# Shaping a nanobody against an enterococcal DUF7736 protein

A leucine near the end of the target's chain offers a binder two things: a nonpolar side chain to cover and a backbone that can form hydrogen bonds. The target is a DUF7736 domain-containing protein from Enterococcus, possibly just one domain of it, and the binder is a nanobody (VHH).

Target sequence: MTDQEKVIFSAYTSIYISSNISAMHEYIESKIKRTLFSHELIDPEVQKEIREKVSSDYNKIDVTERKKVERALYE

Starting nanobody: QVQLQESGGGLVQAGGSLRLSCAASRSVPIIVKKNWYRQPPGMQRELVATIKRRGRTNYADSVKGRFTISRDRARNTVYLQMNSLKPEDTGVYYCNAITVNSVLDNSPGYWGQGTQVTVSS

Predicted starting complex, target first:
Amino acid sequence: MTDQEKVIFSAYTSIYISSNISAMHEYIESKIKRTLFSHELIDPEVQKEIREKVSSDYNKIDVTERKKVERALYE
Amino acid sequence: QVQLQESGGGLVQAGGSLRLSCAASRSVPIIVKKNWYRQPPGMQRELVATIKRRGRTNYADSVKGRFTISRDRARNTVYLQMNSLKPEDTGVYYCNAITVNSVLDNSPGYWGQGTQVTVSS
Repeated sequence: MTDQEKVIFSAYTSIYISSNISAMHEYIESKIKRTLFSHELIDPEVQKEIREKVSSDYNKIDVTERKKVERALYE
Repeated sequence: QVQLQESGGGLVQAGGSLRLSCAASRSVPIIVKKNWYRQPPGMQRELVATIKRRGRTNYADSVKGRFTISRDRARNTVYLQMNSLKPEDTGVYYCNAITVNSVLDNSPGYWGQGTQVTVSS
């Protein structure tokens, strides 16, 4: 999984696996086309908006790699 | 850089108790599990206890019922409560944190420097 794919995964799932917080914020802002404030990341409605805008990119991540991370996170 | 720091080791008589702590020096990427290992004198490092992200725990047979792994999420700290200690529990105890990156690229995760536990008869 590339660094950018980790950013995409983190944005979609609301689970931070990327070490680059600034890159994740910039990526999300580019997708929702507005400034993102840190307190908004815990808002369920904002999380839903992010998931909808990011879903196309998230689905392009290799399924085997996505499932590997998901199993580790949810065990 | 992230460092894990163990504390709470020392010299104790058989039948005694110790509580080990492992704290991170700063925030880490998502941790999927934390482990306690020990290295007895002249032997290979062995897994003692595991706590997974969702709270499930596992123990080596040699420590079941005597040792308890736990955590304080607010302090980013994991503990090992060691009761009914035996001379064979003597060794260097290491904290280990497995990250998502460790899972993806088979890297070793984060390790502490270790804390000595000596159990005298």

Numbering is sequential along each chain, not by an antibody scheme. All structures and binding changes here are computed, reflecting how a model rates each variant's interface, and none is measured.

Initially, the nanobody's CDR1 meets target Tyr16, Ile17 and Ala72, while CDR2 meets target Leu73, Tyr74 and Glu75. CDR3 covers target Met1, Lys6, Ile17, Lys68, Val69 and Ala72. Each mutant is made from, and compared with, the current lead, at first the starting nanobody.

## Mutant 1: R53D

With R53D in CDR2, predicted binding is weaker. The binder's Arg53 lies against target Leu73 and hydrogen-bonds to its backbone, but the mutant cannot be placed reliably. Short, negatively charged aspartate probably covers a leucine poorly.

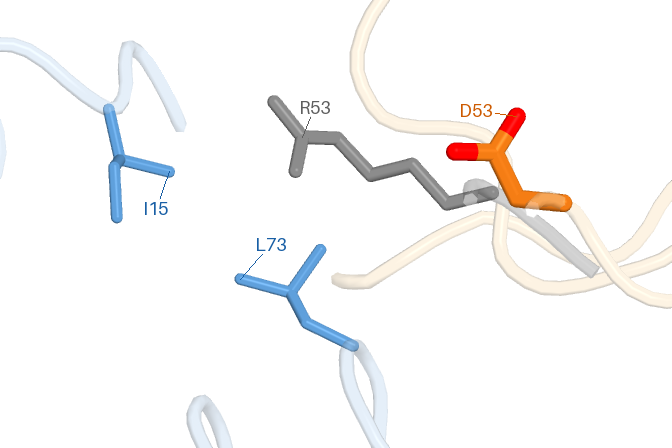
R53D near target Ile15 and Leu73, with the old side chain gray, the new one orange and target residues blue. In every panel, a dashed line is a polar contact in that particular model; the text counts only contacts that most of the models share.

## Mutant 2: V32I/V100Y

V32I/V100Y is expected to be a weaker binder. In the lead, CDR1's Val32 touches target Ala72, and CDR3's Val100 touches target Ile17 and Val69. Either larger side chain might crowd this nonpolar surface, though the mutant's pose is too uncertain to tell.

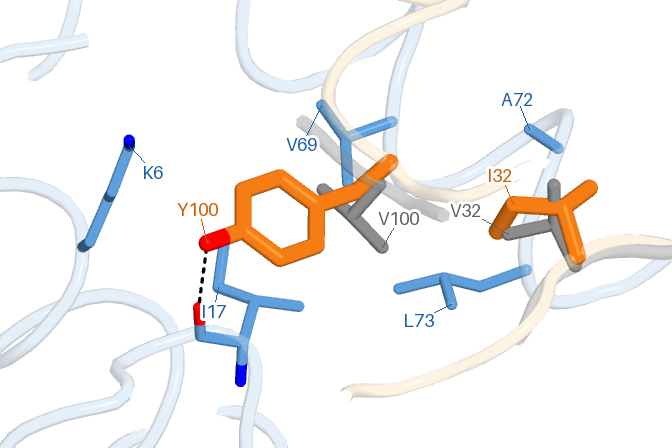
V32I/V100Y beside target Ile17, Val69, Ala72 and Leu73.

## Mutant 3: K52I/V103D

Predicted affinity decreases with K52I/V103D, and no dependable pose emerges. The binder's Lys52 only grazes target Glu75, while its Val103 rests against target Lys68 and Ala72. Losing a positive charge near the glutamate or putting a negative one into a nonpolar contact could each be costly.

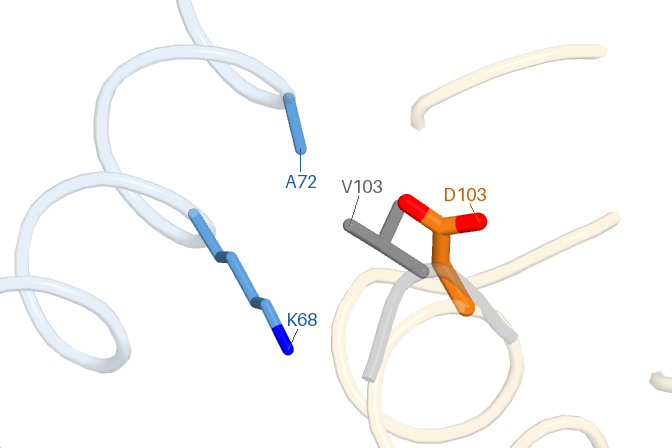
V103D beside target Lys68 and Ala72.

## Mutant 4: I30V

I30V in CDR1 is predicted to stabilize the complex. Valine keeps isoleucine's contact with target Ile17 but loses target Tyr16, and the binder's Arg53 now reaches target Ile15. Removing a methyl group may let the loops settle differently. This mutant becomes the current lead.

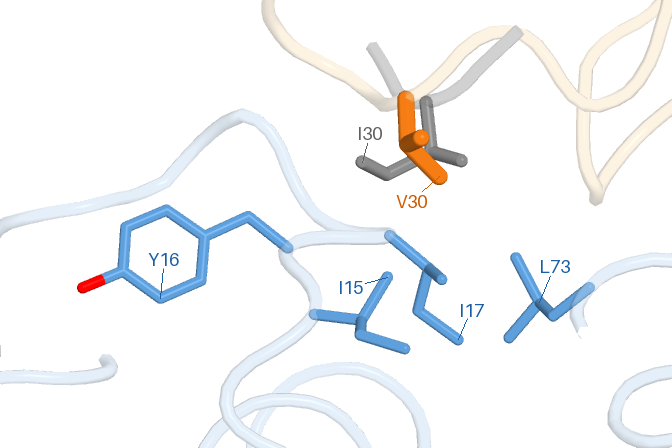
I30V among target Ile15, Tyr16, Ile17 and Leu73.

## Mutant 5: V32S/N101A

V32S/N101A is expected to be a much weaker binder. Serine puts a polar group where the binder's Val32 meets target Ala72, and alanine cannot make Asn101's hydrogen bond to target Lys6. With the docking unresolved, neither loss can be singled out.

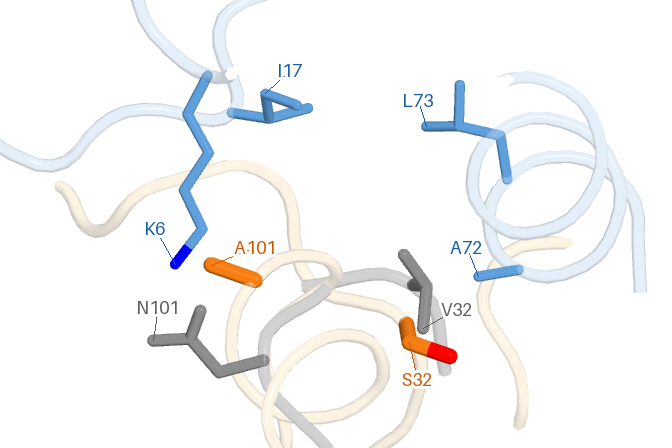
V32S/N101A near target Lys6, Ile17, Ala72 and Leu73.

## Mutant 6: V30W/R54K

For V30W/R54K, predicted binding is weaker. The bulky tryptophan contacts target Ile15 instead of Ile17. Lysine still touches target Tyr74 but lacks Arg54's hydrogen bond to that residue's backbone. The binder's Arg53 also loses target Ile15 and its bond to the Leu73 backbone. A new salt bridge from binder Asp105 to target Lys6 apparently cannot compensate.

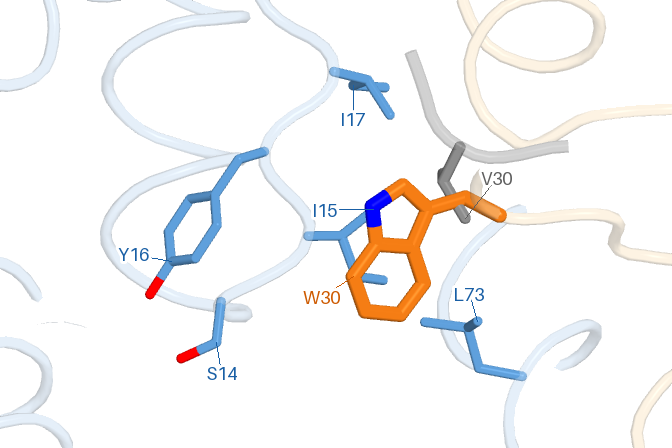
V30W beside target Ile15, Tyr16, Ile17 and Leu73.

## Mutant 7: L104R

L104R in CDR3 is predicted to destabilize the complex greatly. The binder's Leu104 nestles against target Met1, Glu65 and Val69. Arginine could in principle pair with the glutamate, but the model finds no convincing arrangement, suggesting that this spot needs nonpolar bulk.

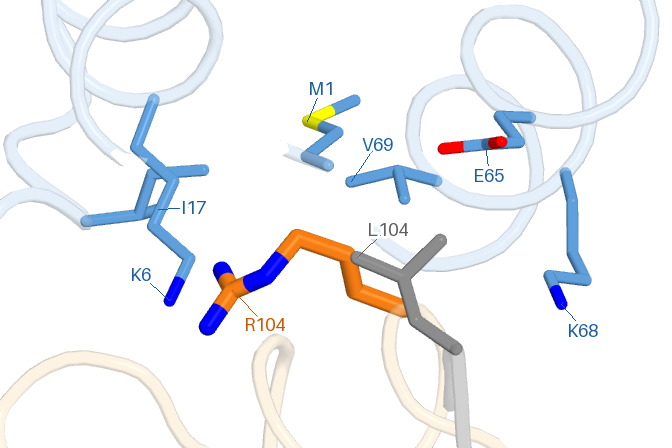
L104R near target Met1, Glu65 and Val69.

## Mutant 8: V30L/R53Y

Predicted affinity increases with V30L/R53Y. The binder's Leu30 trades valine's firm contact with target Ile17 for light ones with Ile15, Tyr16, Ile17 and Leu73. Its Tyr53 keeps arginine's contacts with target Ile15 and Leu73, without the backbone hydrogen bond, and its Lys52 loses target Glu75. An aromatic ring plausibly suits those aliphatic side chains, although neither mutation is tested alone. Both pass into the new lead.

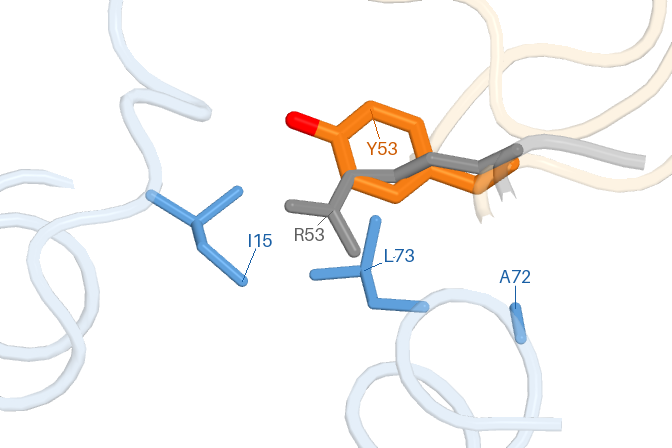
R53Y beside target Ile15, Ala72 and Leu73.

## Mutant 9: R54S

R54S makes predicted binding far weaker. In the current lead, Arg54 lies along target Tyr74 and hydrogen-bonds to the backbone of target Leu73. Serine merely brushes Leu73, probably being too short for either role. The binder's Lys52 gains contact and a backbone hydrogen bond with target Glu75, without offsetting the loss.

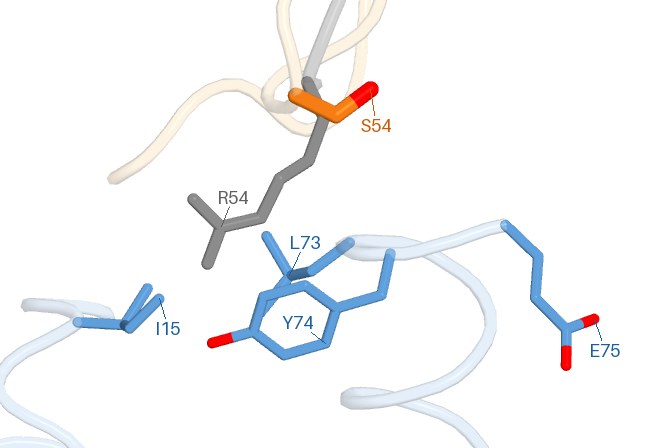
R54S near target Leu73, Tyr74 and Glu75.

## Mutant 10: L30R/R54M

Predicted affinity decreases sharply with L30R/R54M. Methionine preserves the contact with target Tyr74 but cannot replace Arg54's hydrogen bond. The binder's Arg30 presses against target Ile15 and Leu73, bringing charge to a nonpolar patch. Binder Val100 gains target Leu73, while binder Tyr53 and Leu104 lose target Ile15 and Glu65, respectively. Either mutation could be responsible.

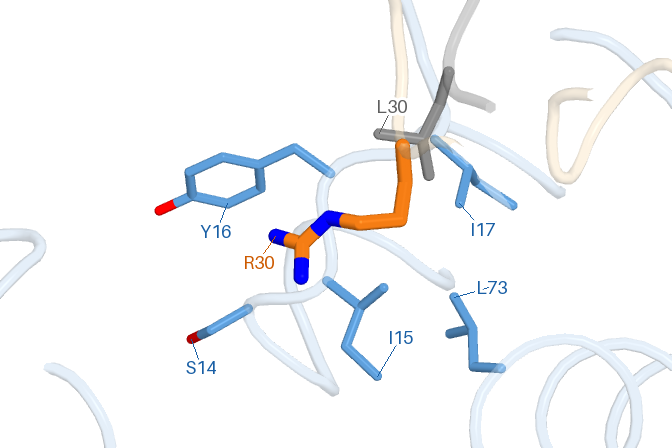
L30R among target Ile15, Tyr16, Ile17 and Leu73.

## Mutant 11: P29Q

P29Q is expected to be a stronger binder. Neither residue at this CDR1 position touches the target consistently, and the binder's Val103 loses target Ala72, so contacts do not explain the gain. Replacing rigid proline may relax the loop. The mutation is carried forward.

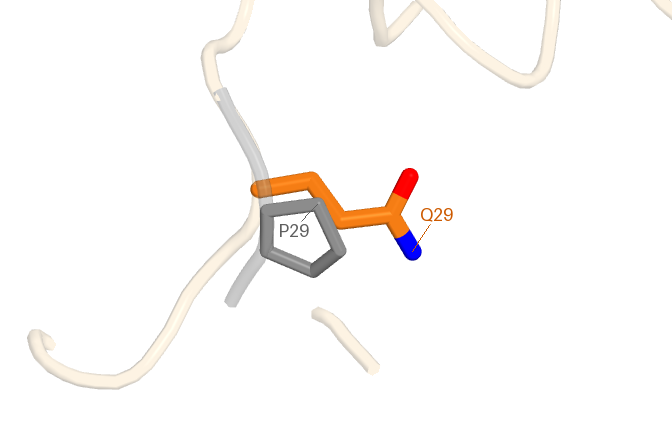
P29Q, with no target residue close enough to draw.

## Mutant 12: V28P/I98K

V28P/I98K is predicted to destabilize the complex. Neither original residue has a lasting target contact. The binder's Pro28 now skims target Ser19, its Lys98 stays clear of the target, and its Val103 regains target Ala72. These changes offer no obvious cause.

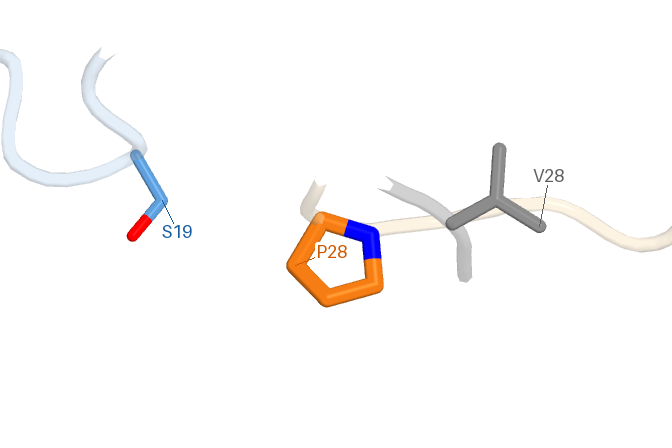
V28P near target Ser19, with the old binder laid onto the new pose.

## Mutant 13: R54S

R54S, now alongside Gln29, is again expected to be a much weaker binder. Serine loses the contact with target Tyr74 and the bond to the Leu73 backbone. Binder Tyr53, Val103 and Leu104 also lose target Ile15, Lys68 and Glu65, respectively, despite gains at target Ala72, Leu73 and Glu75. Arg54 may help seat the whole interface.

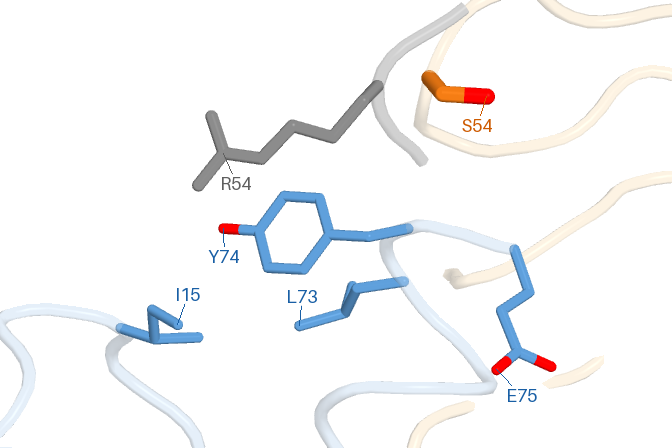
R54S beside target Leu73, Tyr74 and Glu75.

## Mutant 14: V28P

V28P alone leaves predicted binding essentially unchanged, and the lead stands. Proline again makes only glancing contact with target Ser19. This points to I98K, alone or in combination, as the liability in mutant 12, perhaps through an effect on CDR3's shape.

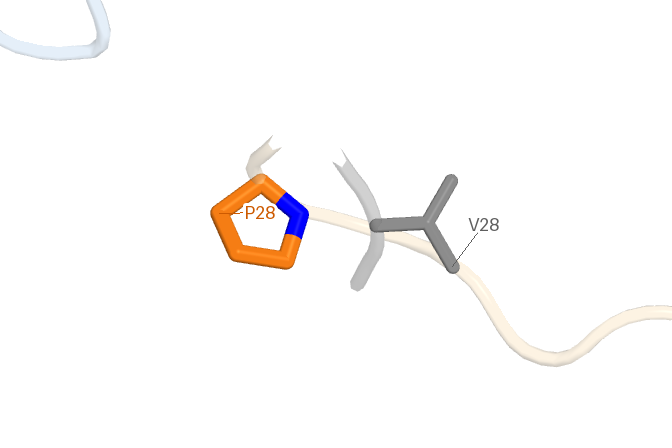
V28P, with no target residue near enough to show.

## Mutant 15: L30V/V100L

With L30V/V100L, predicted binding is much weaker. The binder's Val30 lightly touches target Ile15, Tyr16 and Leu73 but no longer Ile17. Its Leu100 adds target Leu73 to Ile17 and Val69, and its Asn101 gains a bond to the target's Ile17 backbone. However, binder Tyr53 loses target Ile15, and binder Val103 loses target Lys68. Since Val30 served an earlier lead, crowding at position 100 is plausible, though not isolated.

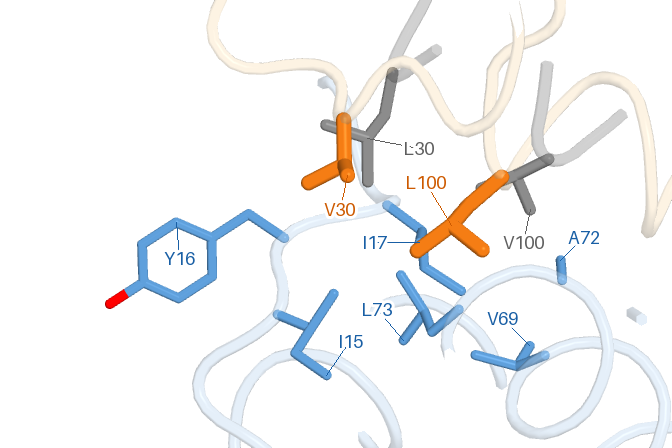
L30V/V100L among target Ile15, Tyr16, Ile17, Val69 and Leu73.

## Mutant 16: R54P

R54P is predicted to destabilize the complex severely, leaving no trustworthy pose. Proline cannot donate Arg54's hydrogen bond to the backbone of target Leu73, has little reach toward target Tyr74, and may distort CDR2.

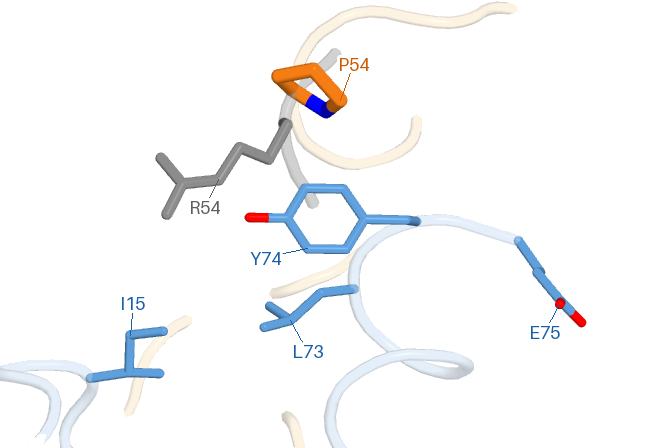
R54P near target Leu73, Tyr74 and Glu75.

## What the target wants

The best design is mutant 11, which carries P29Q/I30L/R53Y relative to the start. Its predicted binding is far stronger than the starting nanobody's, and its modelled interface is moderately confident.

Final nanobody: QVQLQESGGGLVQAGGSLRLSCAASRSVQLIVKKNWYRQPPGMQRELVATIKYRGRTNYADSVKGRFTISRDRARNTVYLQMNSLKPEDTGVYYCNAITVNSVLDNSPGYWGQGTQVTVSS

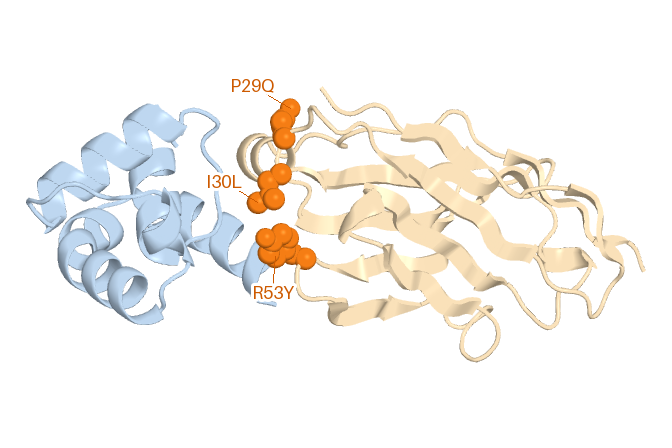
The final complex, with the target pale blue, the binder pale orange and side chains differing from the start as orange spheres.

The predictions favor nonpolar coverage secured by hydrogen bonds. In CDR2, they favor Tyr53 over target Ile15 and Leu73, and Arg54, which both lies along target Tyr74 and bonds to the Leu73 backbone. In CDR1, they favor Val32 against target Ala72 and Leu73, a medium aliphatic residue at position 30, and glutamine over proline at 29. In CDR3, the favored set is Val100 against target Ile17 and Val69, Asn101 bonded to target Lys6, Val103 against target Lys68, and Leu104 against target Met1, Glu65 and Val69.

The clearest things to avoid are serine or proline at binder position 54, aspartate at 53 and arginine at 104. Evidence from paired mutations also cautions against enlarging Val100, altering Val32 or Asn101, placing tryptophan or arginine at 30, and introducing charge at 98 or 103.